# Fitting a helical minibinder to an archaeal ribonuclease P protein

How does a small helical protein get a grip on a surface so rich in charge? That was the problem posed by our target, ribonuclease P protein component 1 from Archaea. Its site spanned loops, strands and a short helix, with acidic and basic side chains scattered among a few hydrophobic ones. A binder covering those charges would strip away some of their water and would have to offer something in return.

The target had this sequence: MTGDNICSHELIGLGVRVIESTDAERIGLGGKVVDETRNLLVIEKDGKEKMVPKGECVFEFMIGDEKARVEGKKIVARPEQRVKRGK

The starting binder, 92 residues long, had this one: QQQQQLRRSIPRLPERIRRAMRRDPRGMRLYEEYIAPNVSYESVRFLVYYYRYRLASGGGGSARARRIYDLLRRLLRNIVRLESRQQQQQQQ

Predicted structure:
Amino acid sequence: MTGDNICSHELIGLGVRVIESTDAERIGLGGKVVDETRNLLVIEKDGKEKMVPKGECVFEFMIGDEKARVEGKKIVARPEQRVKRGK
Amino acid sequence: QQQQQLRRSIPRLPERIRRAMRRDPRGMRLYEEYIAPNVSYESVRFLVYYYRYRLASGGGGSARARRIYDLLRRLLRNIVRLESRQQQQQQQ
């Protein structure tokens, strides 16, 4: 699966970093996706979890050995609904 | 190996998943192939993807598939969180 298919992927467990955000304090925030809701990614690093609003951020996901830039607005939906749209 | 012990500390989810998958025509084979040997991130993630695809394909009778999907995602979240804690403990 490539970065273009990220909308249909299960994001839980992927490495992630915030590369753009409406809140500058989020830029550079990274770790592992431990949960996902319609509007949020929960990112964990060093035992601390932070809720990050998808719609306000651009993310860099690690998929296999590659990095994929994903605008968070494109993944505002529950994962099963994203598979429908990715077809 | 340590992931197997962390799996045992997750309360009752594997048993609930087994019961739900037994009732799904293809579920028991998938459970025996992917969950019963070991509860791993890769195996559970694959099953989350499989059941997500079944729900998106619009098949009828999907209340059972929805329940299996929801339980598998919960298990996946727990595995990822426990592996993170396990890593921290091993780096004392």
């Amino acid at each position: 699966m490539t970065g273009d298919n990220i909308c249909s992927h299960e994001l839980i467990g992927l490495g992630v970093r915030v590369i753009e955000s409406t809140d500058a304090e989020r830029i550079g925030l990274g770790g592992k996706v431990v949960d996902e809701t319609r509007n949020l990614l929960v990112i964990e690093k060093d035992g601390k979890e932070k809720m990050v609003p998808k719609g306000e951020c651009v993310f860099e996901f690690m998929i296999g050995d590659e990095k994929a830039r994903v605008e968070g607005k494109k993944i505002v939906a529950r994962p099963e609904q994203r598979v429908k749209r990715g077809k | 190996q340590q992931q197997q012990q962390l799996r045992r500390s997750i309360p009752r989810l594997p048993e609930r998943i087994r019961r739900a998958m037994r009732r799904d025509p293809r579920g028991m084979r998938l459970y025996e192939e992917y969950i019963a040997p070991n509860v791993s991130y890769e195996s559970v993630r694959f099953l989350v993807y499989y059941y997500r695809y079944r729900l998106a394909s619009g098949g009828g009778g999907s209340a059972r598939a929805r329940r299996i999907y929801d339980l598998l995602r919960r298990l996946l979240r727990n595995i990822v969180r426990l592996e993170s804690r396990q890593q921290q403990q091993q780096q004392q």

Keep in mind that nothing here was measured: the structures were computed, and the effect of each swap was inferred from how the modelled interface was rated.

At the outset, the binder met the target with its fourth and fifth helices. The fourth ran along the target loop bearing His9, Glu10 and Ile12. The fifth touched that loop too, then crossed the target's strands toward Asp35 and Glu44. A script chose the swaps, and each step was made on the best design so far and compared with it.

## The His9 loop and the neighboring strands

The first step combined Arg52Met, Ser84Leu and Gln88Arg, and the calculation favored it. The binder's Arg52 had formed a salt bridge with the target's Glu10 and a hydrogen bond to the backbone of His9, but it also sat near the like charge of the target's Arg82. Methionine gave up the polar bonds, removed that repulsion and lay against the target's His9, Glu10, Pro79 and Val83.

Over on the fifth helix, Leu84 traded serine's hydrogen bond to the target's Glu44 for close contact with Glu44 and Lys32. The binder's Arg88 lost glutamine's bond to the target's Asp46 backbone but gained a salt bridge with Glu44. Any of these might have helped, and we could not divide the credit. All three were carried forward.

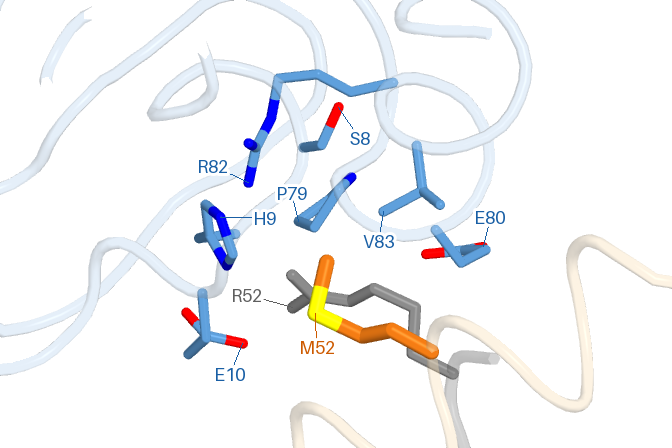
Arg52Met is shown near the target's His9, Glu10, Pro79, Arg82 and Val83, with the old side chain gray, the new one orange and target residues blue. Only one of the repeated predictions is pictured each time, with dashes for its possible hydrogen bonds; the text follows the consensus of the predictions, so the two can differ.

Next came Tyr41Asn, Arg73Gly and Arg81Tyr, which together were strongly disfavored. In the best design so far, the binder's Tyr41 rested on the target's Gly13, while its Arg73 and Arg81 formed salt bridges with the target's Glu10 and Glu49, respectively. The variant could not be placed reliably, so its contacts were unknown. Losing those charge pairs was a plausible cause, as was putting a flexible glycine into a helix.

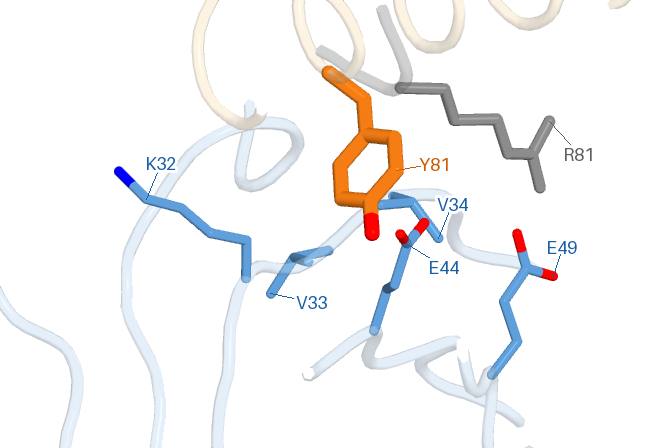
Arg81Tyr is shown by the target's Val34, Glu44 and Glu49, with the variant laid onto the earlier design's pose.

The calculation was indifferent to the third step, Glu15Arg. This position, on the binder's second helix, made no lasting contact with the target as either residue. Even a reversal of charge apparently mattered little away from the interface, and Glu15 stayed.

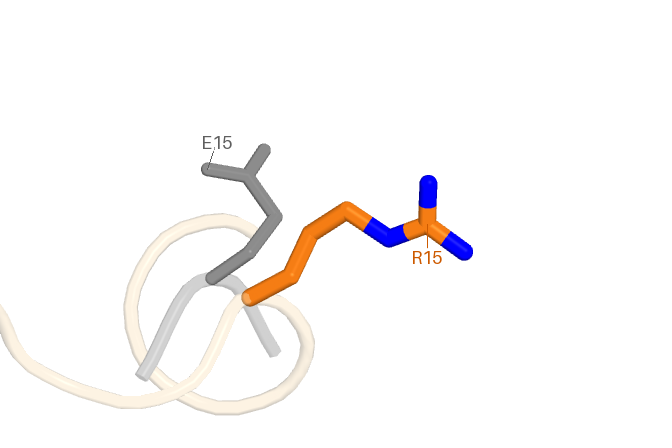
Glu15Arg is shown with no target residue close enough to draw.

Met52Gln, the fourth step, also left the outcome about level. Glutamine hydrogen-bonded to the target's Glu10 and still touched Val83, but gave up methionine's contacts with His9 and Pro79. The polar gain may have offset the lost packing, which suggested that this position could take an uncharged, flexible side chain of either kind. Methionine was retained.

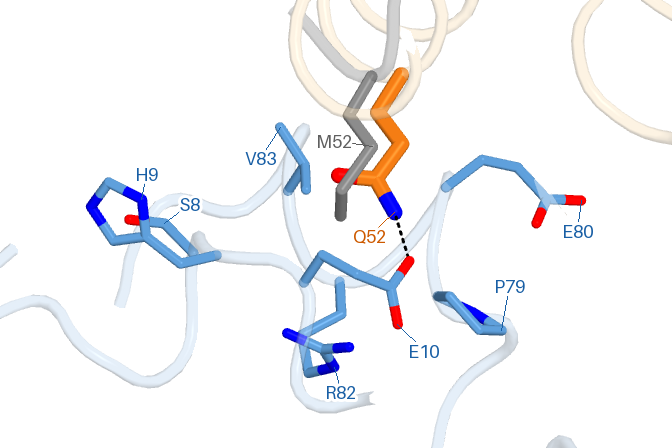
Met52Gln is shown among the target's His9, Glu10, Pro79 and Val83.

## Across Ile12 and the acidic strands

Step five, Leu76Asn, was disfavored by the calculation. The binder's leucine had nestled against the target's Ile12 and Glu10, and with asparagine the complex had no dependable arrangement. Because this swap came alone, we could assign the loss to it. Asparagine is shorter, more polar and less at home in a helix, so it probably made a poor substitute for a hydrocarbon partner to Ile12. Leucine stayed.

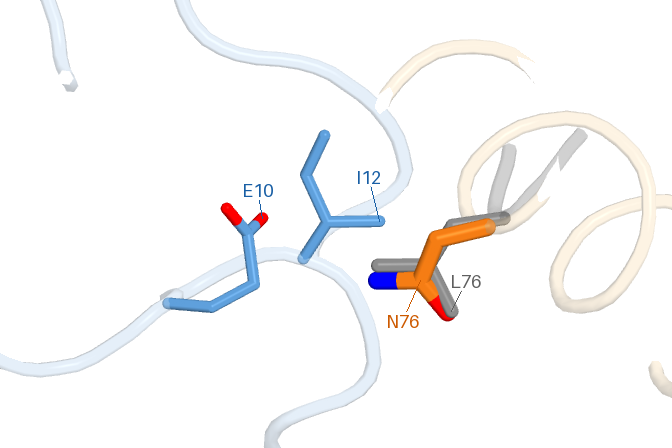
Leu76Asn is shown beside the target's Glu10 and Ile12.

The calculation strongly disfavored the following set, Ser57Arg, Arg77Pro and Leu84Lys. The binder's Ser57 had no regular partner, but its Arg77 had lain against the target's Ile12 and paired with Asp35, and its Leu84 had covered the target's Lys32 and Glu44. No trustworthy complex emerged. Proline was an obvious suspect, since it lacks the backbone hydrogen a helix needs and could not replace the salt bridge. Still, Lys84 might also have been repelled by the target's Lys32.

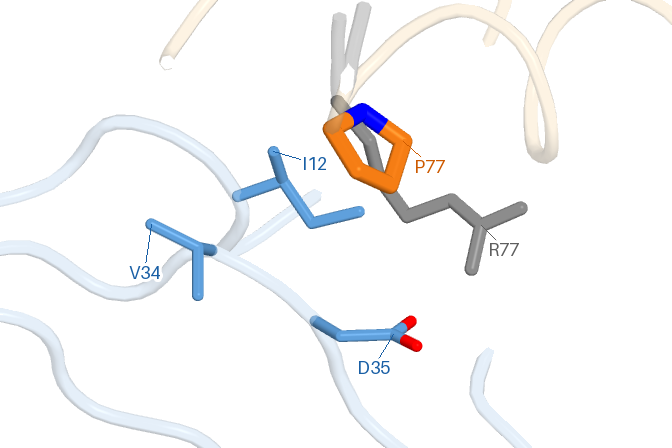
Arg77Pro is shown near the target's Ile12, Val34 and Asp35, with the variant laid onto the earlier design's pose.

Step seven brought Tyr41Ile, Arg73Ile and Arg77His, and it too was heavily disfavored. The binder lost its aromatic ring over the target's Gly13, along with the arginines that paired with the target's Glu10 and Asp35. Isoleucine has no charge, and histidine is short and usually neutral, so neither was a likely stand-in for arginine. With the variant's placement uncertain, that explanation remained an inference.

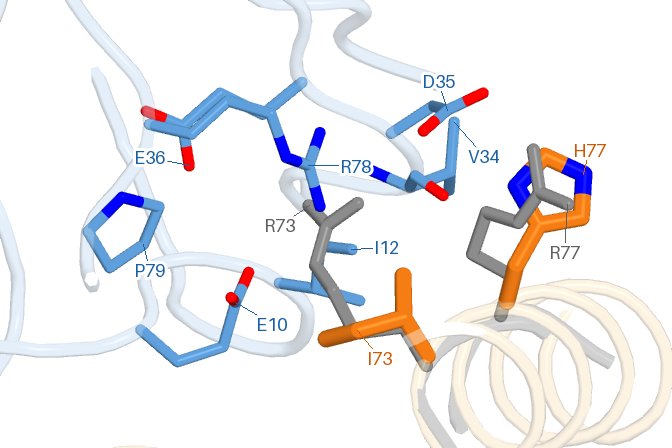
Arg77His and Arg73Ile are shown near the target's Glu10, Ile12, Asp35 and Pro79.

With Arg73Tyr, Val80Phe and Leu84Gln, the design was again disfavored by a wide margin. Tyrosine could not reproduce the salt bridge from the binder's Arg73 to the target's Glu10. The binder's compact Val80 had fitted against the target's Ile12 and Gly13, where phenylalanine may have been too bulky, and Gln84 put a polar group where leucine had met the target's Lys32 and Glu44. The calculation found no convincing fit, and no swap could be singled out.

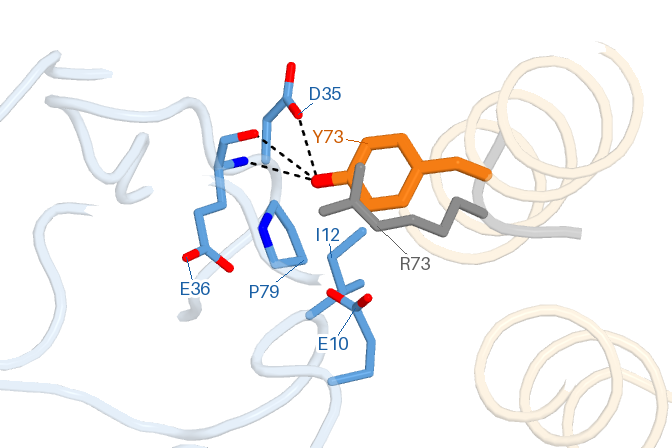
Arg73Tyr is shown near the target's Glu10, Ile12, Asp35 and Pro79.

The ninth step, Tyr41His, Arg81Trp and Arg88Glu, was disfavored. Besides shrinking the ring that had covered the target's Gly13, it removed the binder's positive partners for the target's Glu49 and Glu44. The new glutamate could have faced repulsion from the target's Glu44 and Asp46, although the variant's position was too uncertain to confirm it.

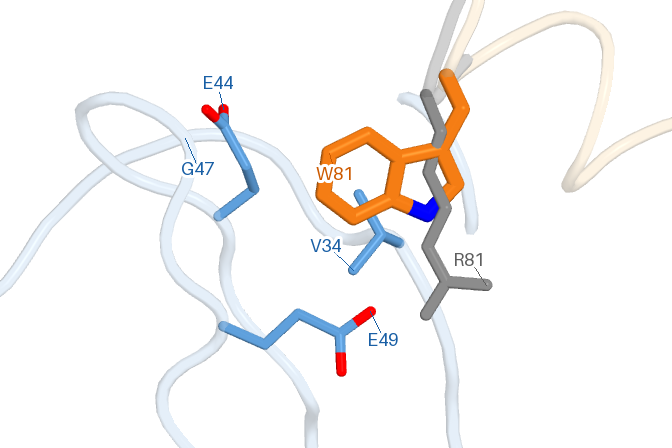
Arg81Trp is shown by the target's Val34, Glu44, Gly47 and Glu49.

Then came Tyr41Phe, Tyr69Glu and Arg88Gln, a combination the calculation strongly disfavored. At binder position 41, only a hydroxyl was removed. The binder's Tyr69, however, had leaned on the target's Glu80, so glutamate there risked setting acid against acid, and Gln88 gave up the charge that had paired with the target's Glu44. Again there was no reliable complex to inspect. None of these combinations displaced the design from the first step.

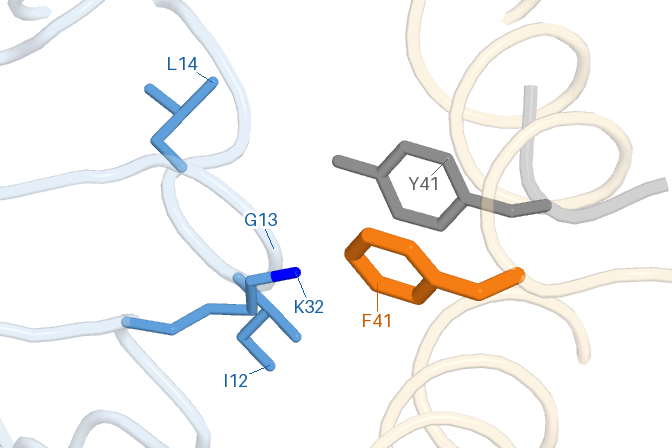
Tyr41Phe is shown near the target's Ile12, Gly13, Leu14 and Lys32.

## Around His9, Glu10 and Glu80

Step eleven was Tyr49Glu, and the calculation strongly favored it. The binder's tyrosine had simply rested against the target's His9. Glutamate hydrogen-bonded to that histidine and to the backbone of the target's Glu10, while fitting closely against both residues. Elsewhere, the binder's Tyr69 gained a hydrogen bond to the backbone of the target's Glu80.

Why would an acid suit a loop that already carried one? A carboxylate is a good hydrogen-bond acceptor, and both a histidine ring and a backbone amide can donate to it. Those directional bonds probably located the loop more precisely than tyrosine had. This variant became the best design so far.

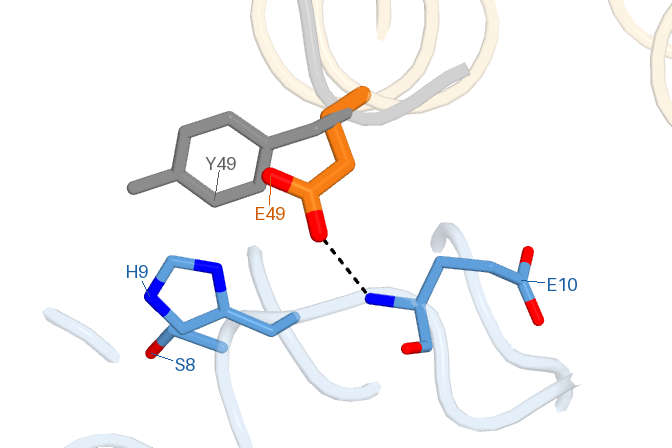
Tyr49Glu is shown beside the target's Ser8, His9 and Glu10.

Arg45His followed and was neither favored nor disfavored. The binder's Arg45 had touched the target's Met1 and Glu10 and hydrogen-bonded to the Glu10 backbone. Histidine lost Met1 but preserved the interactions with Glu10, so arginine's full reach and charge appeared dispensable. With nothing gained, Arg45 remained.

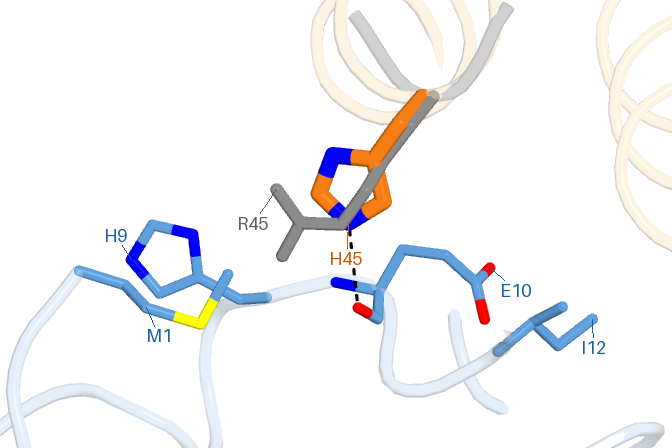
Arg45His is shown near the target's Met1, His9, Glu10 and Ile12.

Step thirteen joined Gln2Ser, Arg45His and Arg66Gln, with essentially no change in outcome. Binder position 2 had no persistent contact, and His45 behaved as before. The binder's Arg66 had formed a salt bridge with the target's Glu80 while sitting near the positive Arg78, and glutamine only grazed those residues. Attraction and repulsion may thus have vanished together. The binder's Tyr53 also gained a hydrogen bond to the target's Ser8 backbone, while its Tyr69 lost the one to the Glu80 backbone. The set was not kept.

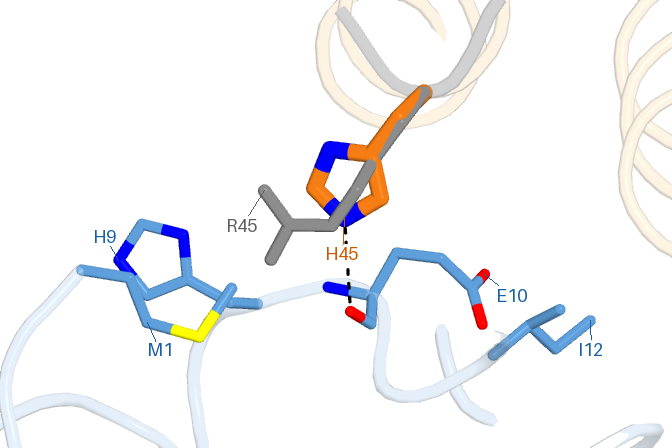
Arg45His, from this combined step, is shown by the target's Met1, His9, Glu10 and Ile12.

Tyr53His made no appreciable difference to the calculation. The binder's tyrosine had no consistent partner, and histidine just brushed the target's Ser8 and Val83. Other contacts shifted: the binder's Arg73 left the target's Pro79, reached Ile12 and paired with Asp35, while the binder's Met52 touched the target's Val83. The binder's Tyr69 again lost its backbone bond without evident cost, which argued against that bond being essential. Tyr53 stayed.

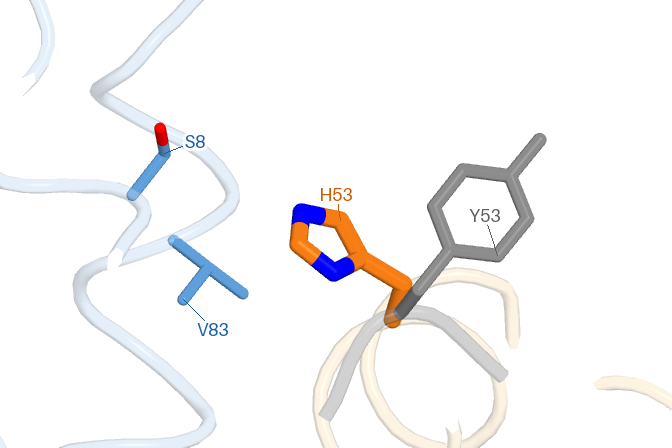
Tyr53His is shown near the target's Ser8 and Val83.

Step fifteen, Arg45Gly, was sharply disfavored. Glycine held no lasting contact with the target, and the losses spread. The binder's Glu49 no longer touched the target's Glu10 or bonded to its backbone, and the binder's Tyr69 lost a hydrogen bond to the target's Glu80. Since histidine had been tolerated, the likely trouble was having no side chain to support the loop, perhaps compounded by a more flexible helix. The swap was dropped.

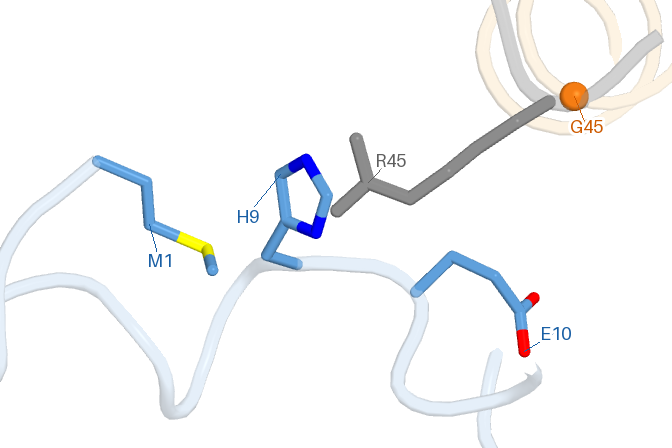
Arg45Gly is shown near the target's Met1, His9 and Glu10.

Gln2Ser on its own left the calculation unmoved. Neither residue engaged the target from this spot at the start of the binder's first helix, so there was little to gain or lose, and glutamine stayed.

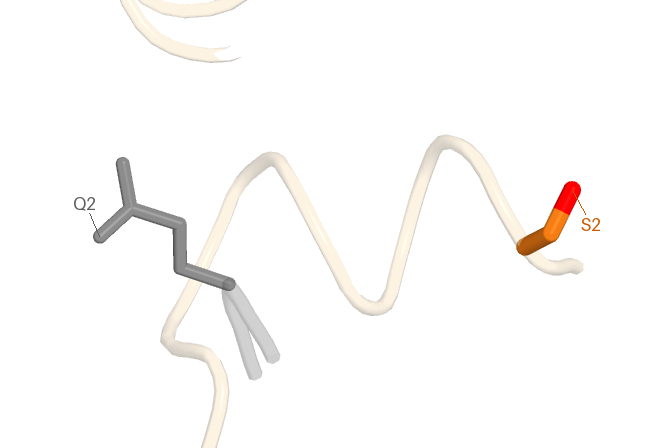
Gln2Ser is shown with the old binder laid onto the new pose and no target residue close enough to draw.

Arg45Lys also came out about even and was not adopted. The binder's lysine lay against the target's Glu10, without arginine's backbone hydrogen bond or its contact with Met1. Arginine, histidine and lysine all touched Glu10, whereas glycine did not. That shared contact, more than any particular hydrogen bond, seemed to be what position 45 supplied.

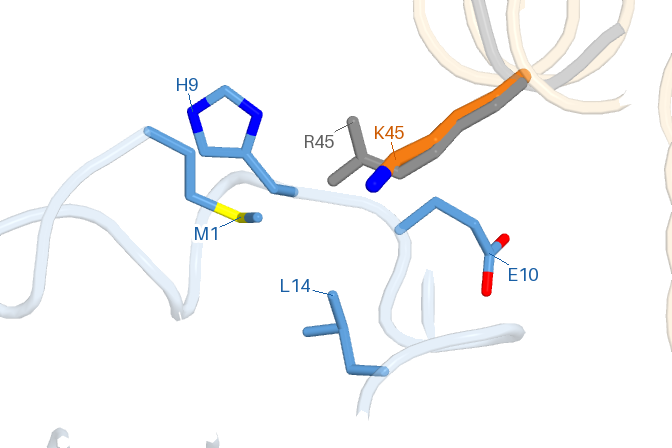
Arg45Lys is shown near the target's Met1, His9, Glu10 and Leu14.

## The whole interface

The best design overall came from step eleven and carried Tyr49Glu, Arg52Met, Ser84Leu and Gln88Arg. The calculation strongly favored it over the start and modelled its interface with confidence, though whether it really binds remained unknown.

Its sequence was: QQQQQLRRSIPRLPERIRRAMRRDPRGMRLYEEYIAPNVSYESVRFLVEYYMYRLASGGGGSARARRIYDLLRRLLRNIVRLELRQQRQQQQ

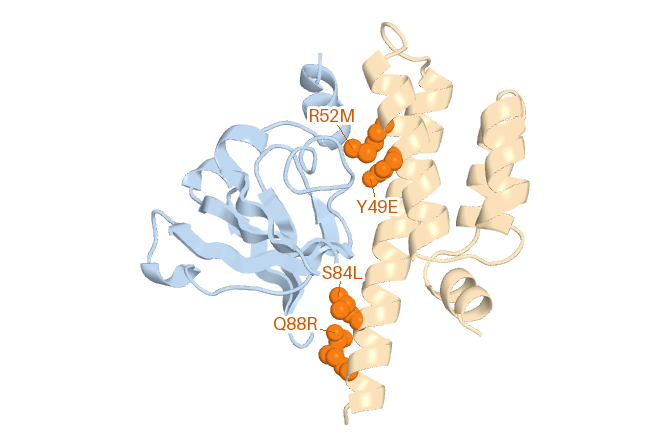
The final complex is shown with the target pale blue, the binder pale orange and side chains that differ from the start as orange spheres.

So what did this target want from a binder? The clearest preferences lay along its loop from His9 to Ile12. There the predictions favored glutamate at binder position 49 to bond with the target's His9 and Glu10 backbone, and hydrophobic leucine at binder position 76 against the target's Ile12. They called for a substantial side chain at binder position 45, with arginine, histidine and lysine serving about equally, and accepted methionine or glutamine at 52.

Farther along, the favored design used the binder's Arg73, Arg77, Arg81 and Arg88 to meet the target's Glu10, Asp35, Glu49 and Glu44, respectively. The binder's Tyr41, Tyr69, Val80 and Leu84 filled out the contact surface. These positions were changed only in combination, so their individual importance was less certain, while swaps at binder positions 2, 15 and 53 offered little.

The predictions argued most directly against glycine at binder position 45 and asparagine at 76. More tentatively, they warned against proline in a contacting helix, extra bulk at binder position 80, and glutamate at 69 or 88, opposite the target's own acids. What they favored was intact helices carrying close hydrophobic contact at the target's Ile12, an acceptor for its His9, and positive partners for its acidic side chains.